# Substitutions in a minibinder against an Azospirillum response regulator

The target is a response regulator from Azospirillum.

Target sequence: MERAVPPSVHIIIAEDEALAVMALQEALERAGYRVTVTHNGLRALDAERHDPADVLLTDLCMPQLGGAELIRQIRARRPGLPVVVMTGSPPPGGKDELQAQDPGQMEILIKPLDPANVVRTITTILTISS

Starting binder sequence: MRRYAEVEVRSRNRRAAGVASLTDDYVVLASLSDDGTLTVRLVDRTGRISSSYLDLLASVAARALADGPLPFERLPDGRVRAVAARRR

Predicted structure:
Amino acid sequence: MERAVPPSVHIIIAEDEALAVMALQEALERAGYRVTVTHNGLRALDAERHDPADVLLTDLCMPQLGGAELIRQIRARRPGLPVVVMTGSPPPGGKDELQAQDPGQMEILIKPLDPANVVRTITTILTISS
Amino acid sequence: MRRYAEVEVRSRNRRAAGVASLTDDYVVLASLSDDGTLTVRLVDRTGRISSSYLDLLASVAARALADGPLPFERLPDGRVRAVAARRR
Repeated sequence: MERAVPPSVHIIIAEDEALAVMALQEALERAGYRVTVTHNGLRALDAERHDPADVLLTDLCMPQLGGAELIRQIRARRPGLPVVVMTGSPPPGGKDELQAQDPGQMEILIKPLDPANVVRTITTILTISS
Repeated sequence: MRRYAEVEVRSRNRRAAGVASLTDDYVVLASLSDDGTLTVRLVDRTGRISSSYLDLLASVAARALADGPLPFERLPDGRVRAVAARRR
């Protein structure tokens, strides 16, 4: 059941696996978020340029433009953009390797994901970032 | 920890029979009976997918297969797999 909708928070998902992204989209939309799905980092950059995100939800291992490079390029234009990373293989230095001195919030979720945890993490990161 | 989730749906897509999907995290197996019942099994390859996520993935896969095409290719043994990086 959807409640009356305030202006929607916009999440861009960068995930190359089709079923995973469809599942995440469904979970986030049921939570009241507006979701744009992209399947690689280049598409995520284009989507964010045309429809700014409030949170980037990205995989690290993607073709064309990996998540680490996506984060770096998006934050060069949008300093402080909150990012939630999904990965099966977190970087050895943790999120510090991905932050590159950016002041934005970042959380890393280890695959396999739990949709309820993804939704909770997104909600929390938006609260801290506002 | 469940190793798979299974969903049955009515399918209008007659081409959904024998679908398989290979990813790092899970495999999608689909069979279509003569009466139009599509059975989709989503198999956890990691042993660590939560039951709620496995159920969601199976449900999403079943709806996508029943209502319209995911990009698929037929394997030599008659199974079908999803090819997310390739379109026809």

All structures and outcomes here are computed predictions, not laboratory measurements.

## A61W and R63K

From what the model says, A61W with R63K likely weakens binding greatly relative to the starting design, the initial template. In the binder's helix, A61 rests against target L19 and R63 forms a salt bridge with target E26. The variant cannot be placed reliably. Tryptophan may be too bulky beside L19, though its effect cannot be separated from the lysine's. The template is unchanged.

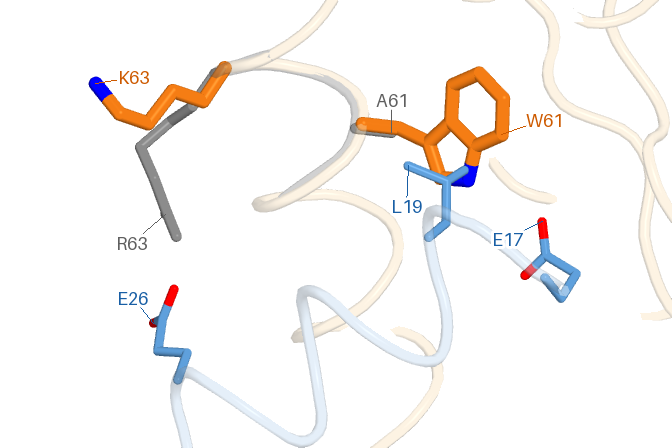
A61W and R63K overlaid on the template's pose near target E17, L19 and E26, with old side chains gray, new ones orange and target residues blue. Here and below, any dashes link polar atoms that lie close in one sampled model; the discussion ignores those that don't recur across predictions.

## Y26K and R63D

Y26K with R63D is flagged as probably far looser than the template. Binder Y26, on strand 3, hydrogen-bonds to target E17 and lies against target L19. Lysine gives up that aromatic surface, while aspartate at 63 would face target E26 with a like charge. Either could explain why no dependable pose emerges, and both are dropped.

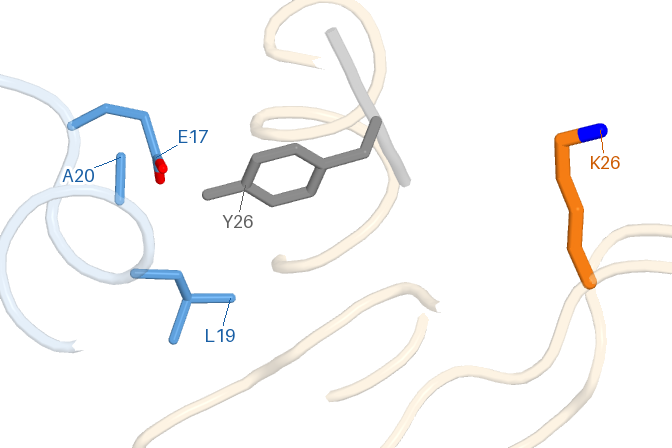
Y26K overlaid on the template's pose, with target E17, L19 and A20.

## S50R and A84E

The predicted verdict on S50R with A84E is strongly destabilizing for binding. Binder S50, in a loop, grazes target D114, and A84, on strand 6, grazes target D16 and A18. The variant's placement is uncertain. Repulsion between the new glutamate and target D16 is one possible cause, and arginine's bulk another. Neither is kept.

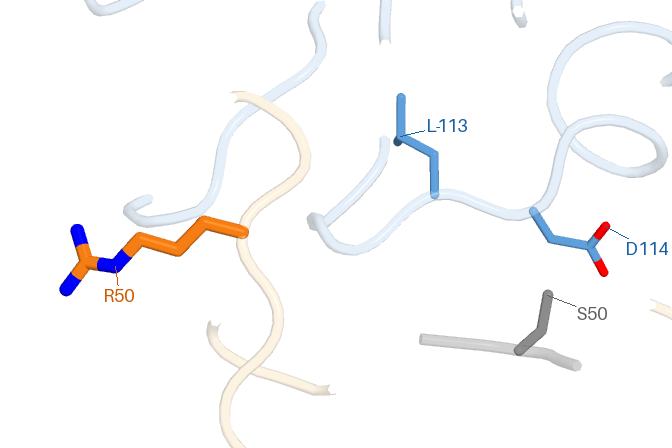
S50R overlaid on the template's pose, with target L113 and D114.

## D25Y

For the D25Y variant, the predicted strength of binding grows. The aspartate in this binder loop only brushes target K111, whereas tyrosine packs against both K111 and P112. Its ring plausibly suits the nonpolar surface offered by a lysine stem and a proline. This variant becomes the template.

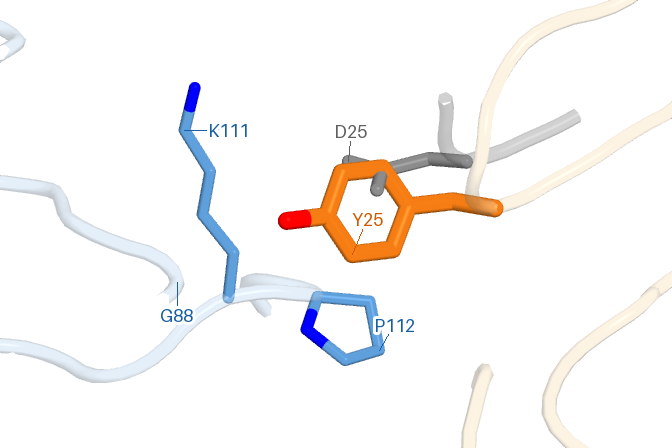
D25Y with target G88, K111 and P112.

## S50T

According to the model, S50T likely diminishes binding sharply. Binder S50 has just a marginal contact with target D114, yet adding a methyl group leaves the complex without a trustworthy pose. The contacts do not explain so large an effect. Serine stays.

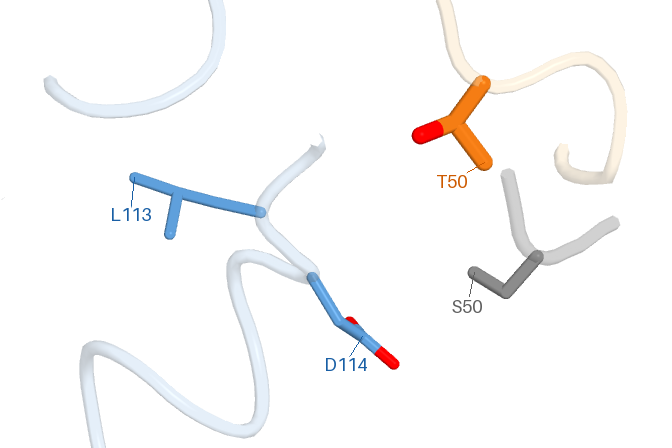
S50T overlaid on the template's pose, with target L113 and D114.

## P69R

P69R is predicted to bind more tightly than the template. The binder's loop proline has no lasting target contact, and arginine only skims target M22. Elsewhere, binder S50 gains a hydrogen bond to target D114, while binder Y53 and V60 gain packing against target D114 and L19, respectively. The benefit may therefore be indirect. P69R is carried forward.

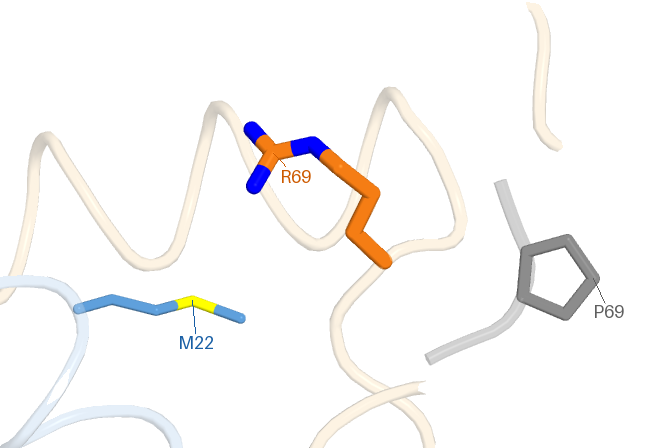
P69R near target M22, with the old binder overlaid on the new pose.

## Y25K and R81Q

For Y25K with R81Q, the computed verdict is destabilizing for binding. Tyrosine's packing against target K111 and P112 gives way to a positive charge near K111, a plausible source of repulsion. Binder position 81 stays off the target. The pose shifts: binder L22 meets target L19, but binder I49 loses target P112, and binder S50 and Y53 lose target D114. The template stands.

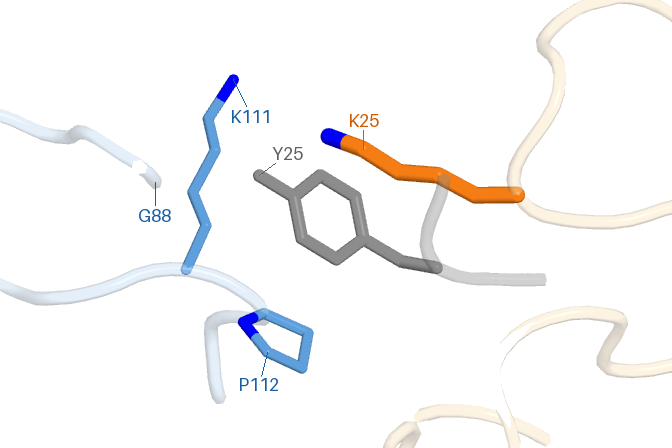
Y25K with target G88, K111 and P112.

## V28P and Y53I

With V28P and Y53I, the expected strength of binding shrinks drastically. Y53, in the binder's helix, hydrogen-bonds to the backbone of target L113 and covers L113, D114 and P115. Binder V28 lightly touches target L19. The variant has no reliable placement, perhaps because isoleucine lacks tyrosine's reach and hydroxyl, or because proline disrupts strand 3. Both are discarded.

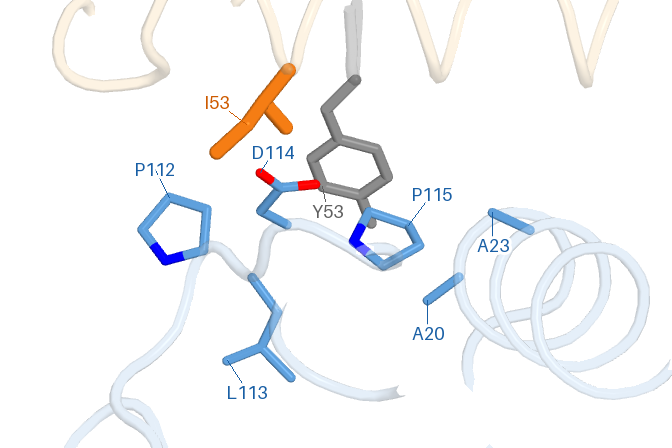
Y53I with target A20, A23 and P112 through P115.

## S51D and A84P

From what the model says, S51D with A84P likely enhances binding. Position 51, in the binder's helix, makes no steady contact either way. Binder A84 is off the target in this template, and proline just reaches target A18. That small change does not clearly explain the gain, and neither substitution is tested alone. Both enter the template.

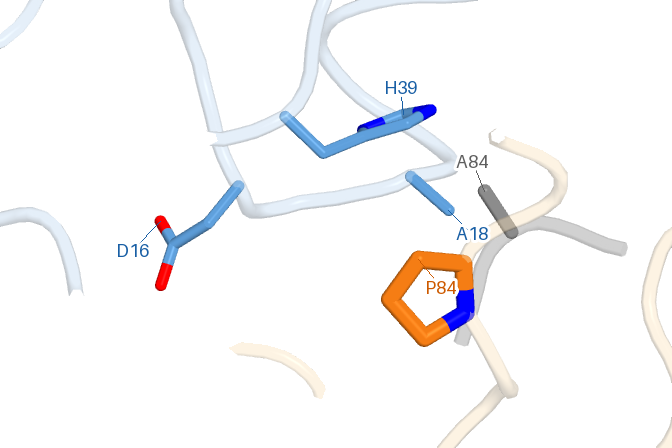
A84P with target D16, A18 and H39.

## S33R and A82L

S33R with A82L is flagged as probably indistinguishable from the template. Binder position 33, on strand 3, remains out of contact. On strand 6, leucine at 82 reaches target A18 and L19 where alanine does not, but perhaps too lightly to matter. The pair is not adopted.

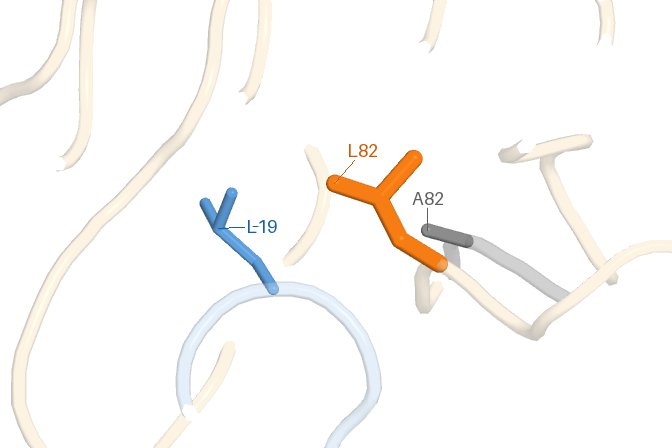
A82L with target L19.

## S50T on the updated template

The modelled verdict on S50T here is strongly destabilizing for binding. Binder S50 now hydrogen-bonds to target D114, and threonine loses that contact. Binder Y26 also loses a hydrogen bond to the backbone of target A20, and binder Y53 and V60 come off target D114 and L19, although binder L70 gains L19. The template keeps serine.

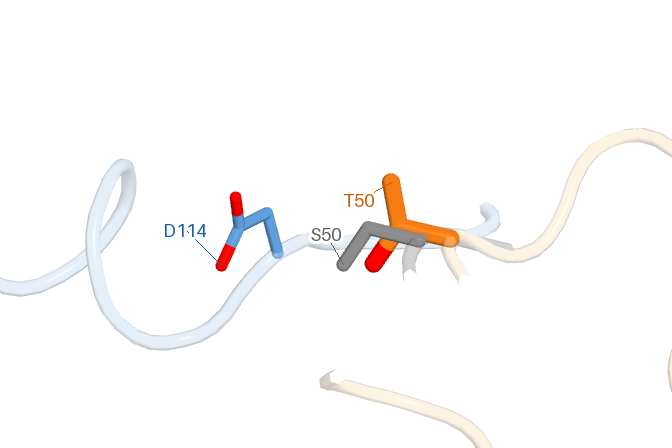
S50T with target D114.

## S50T and P71E

For the variant combining S50T and P71E, predicted binding strengthens. Threonine trades serine's hydrogen bond with target D114 for a glancing contact, and position 71, on binder strand 5, has no steady contact before or after. Since S50T alone fares badly on this same template, P71E appears to make the difference alongside threonine, though the contacts do not show how. Both are carried forward.

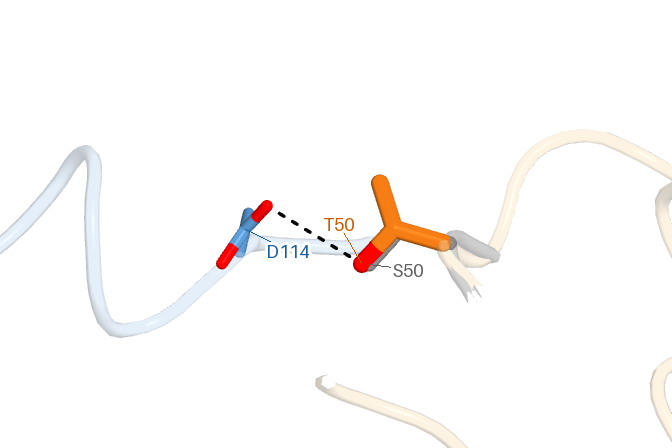
S50T in the paired variant, with target D114.

## R48W and Y53N

The model indicates that R48W with Y53N likely diminishes binding severely. R48, in a binder loop, hydrogen-bonds to the backbone of target K111 and leans on P112, and tryptophan does neither. Asparagine at 53 hydrogen-bonds to the backbone of target L113 but forfeits tyrosine's packing on L113 and P115.

Binder L56 also loses target A23. New packing by binder Y26 and A64, on target E17 and M22 respectively, apparently cannot compensate. Neither substitution is retained.

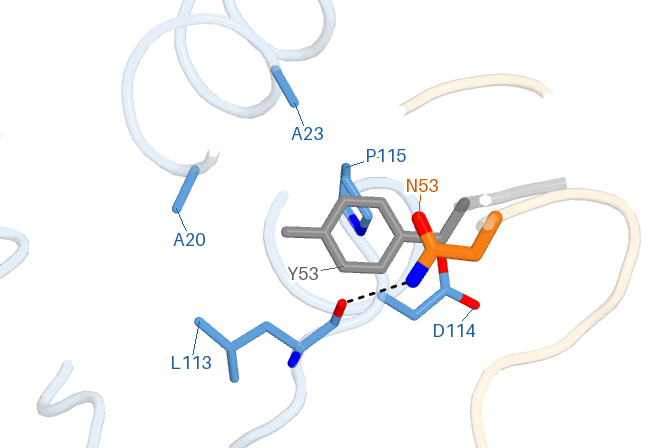
Y53N with target A20, A23, L113, D114 and P115.

## A61T

A61T is predicted to be looser than the template. Both side chains contact target L19, but with threonine, neighboring binder V60 loses target L19 and A23, while binder L70 gains L19. Together with the earlier tryptophan variant, this suggests little spare room at this helix position. Alanine stays.

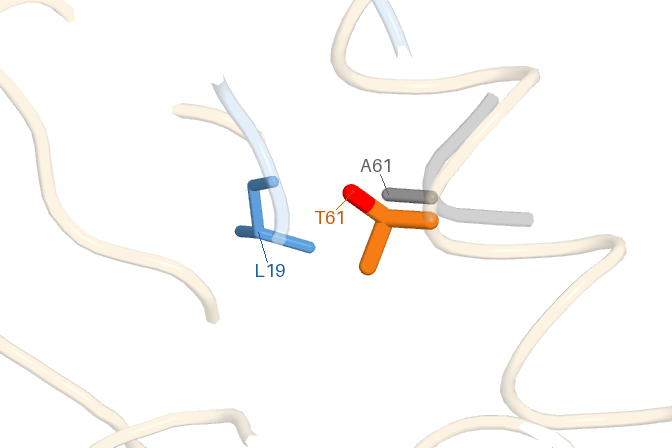
A61T with target L19.

## D34P

The computed verdict on D34P is neutral for binding. Neither residue in this binder loop engages the target, which is consistent with the lack of effect. The template is unchanged.

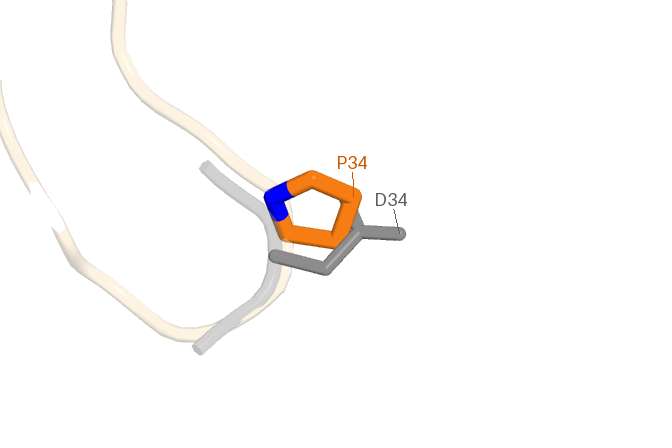
D34P, with no target residue close enough to draw.

## L22V and A82L

For the L22V and A82L variant, the modelled strength of binding grows. Shortening binder L22, on strand 2, removes its contacts with target E17 and L19, while binder L82 and L70 settle against L19. A82L made no difference when paired with S33R on an earlier template, so valine may be freeing room for the leucine, although neither substitution is isolated. Both join the template.

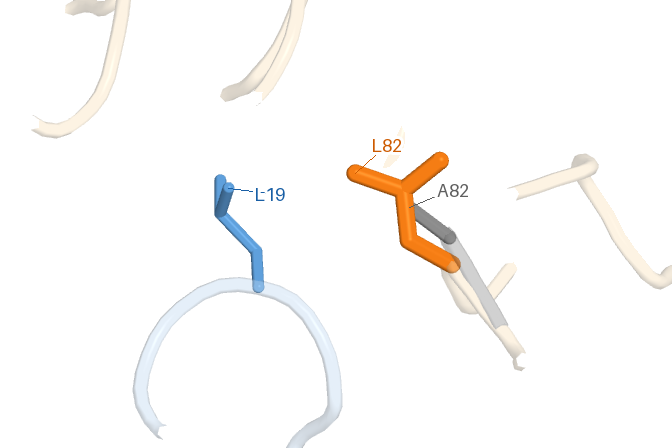
A82L with target L19.

## L56A and L70V

From what the model says, L56A with L70V likely diminishes binding. L56, in the binder's helix, contacts target A23 and P115, and alanine reaches neither. Valine at 70 keeps target M22 but loses L19. Binder V22 and A64 pick up target E17 and M22, respectively, but the lost hydrophobic coverage presumably matters more. Both leucines stay.

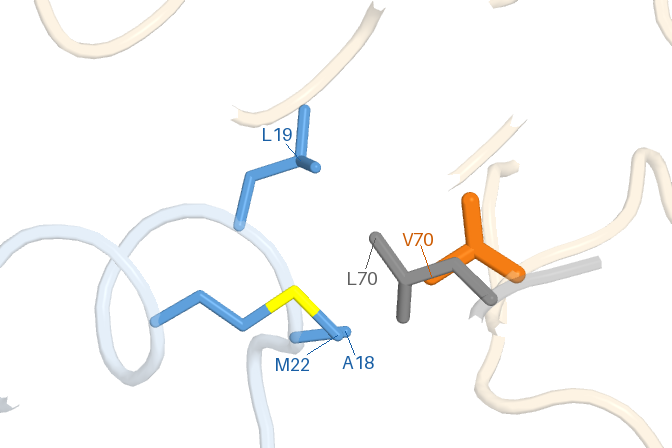
L70V with target A18, L19 and M22.

## The final design and what the target favors

The best design is the template produced by L22V and A82L, which also carries D25Y, S50T, S51D, P69R, P71E and A84P. It is predicted to bind far better than the start, with a confidently modelled interface.

Final binder sequence: MRRYAEVEVRSRNRRAAGVASVTDYYVVLASLSDDGTLTVRLVDRTGRITDSYLDLLASVAARALADGRLEFERLPDGRVRLVPARRR

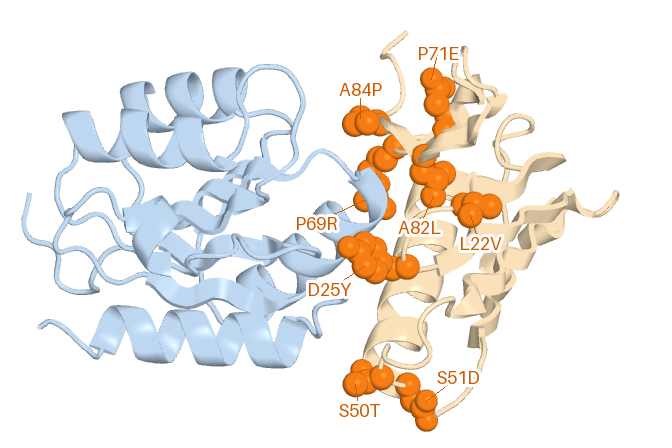
The final complex, with the target pale blue, the binder pale orange and side chains that differ from the start as orange spheres.

The predictions favor closely fitted hydrophobic side chains over the target helix bearing L19, M22 and A23. Binder L57, V60, A61, L70 and L82 surround target L19, binder L56 spans target A23 and P115, and binder P84 meets target A18 and H39. Polar partners complete this patch: binder Y26 hydrogen-bonds to target E17, and binder R63 pairs with target E26 despite the nearby positive charge of target R30.

Along target K111 to P115, the predictions favor tyrosines at binder positions 25 and 53 and an arginine at 48 that can hydrogen-bond to the backbone, with binder T46 and I49 also against target P112. Of these, only Y25 is supported by a single substitution. They also favor binder R69, and T50 only when accompanied by E71, for reasons that direct contacts leave unclear.

The predictions argue against enlarging binder A61. On the less certain evidence of paired substitutions, they also disfavor a positive charge at binder position 25, shorter side chains at 56 and 70, proline at 28, and replacing Y26, R48, Y53 or R63.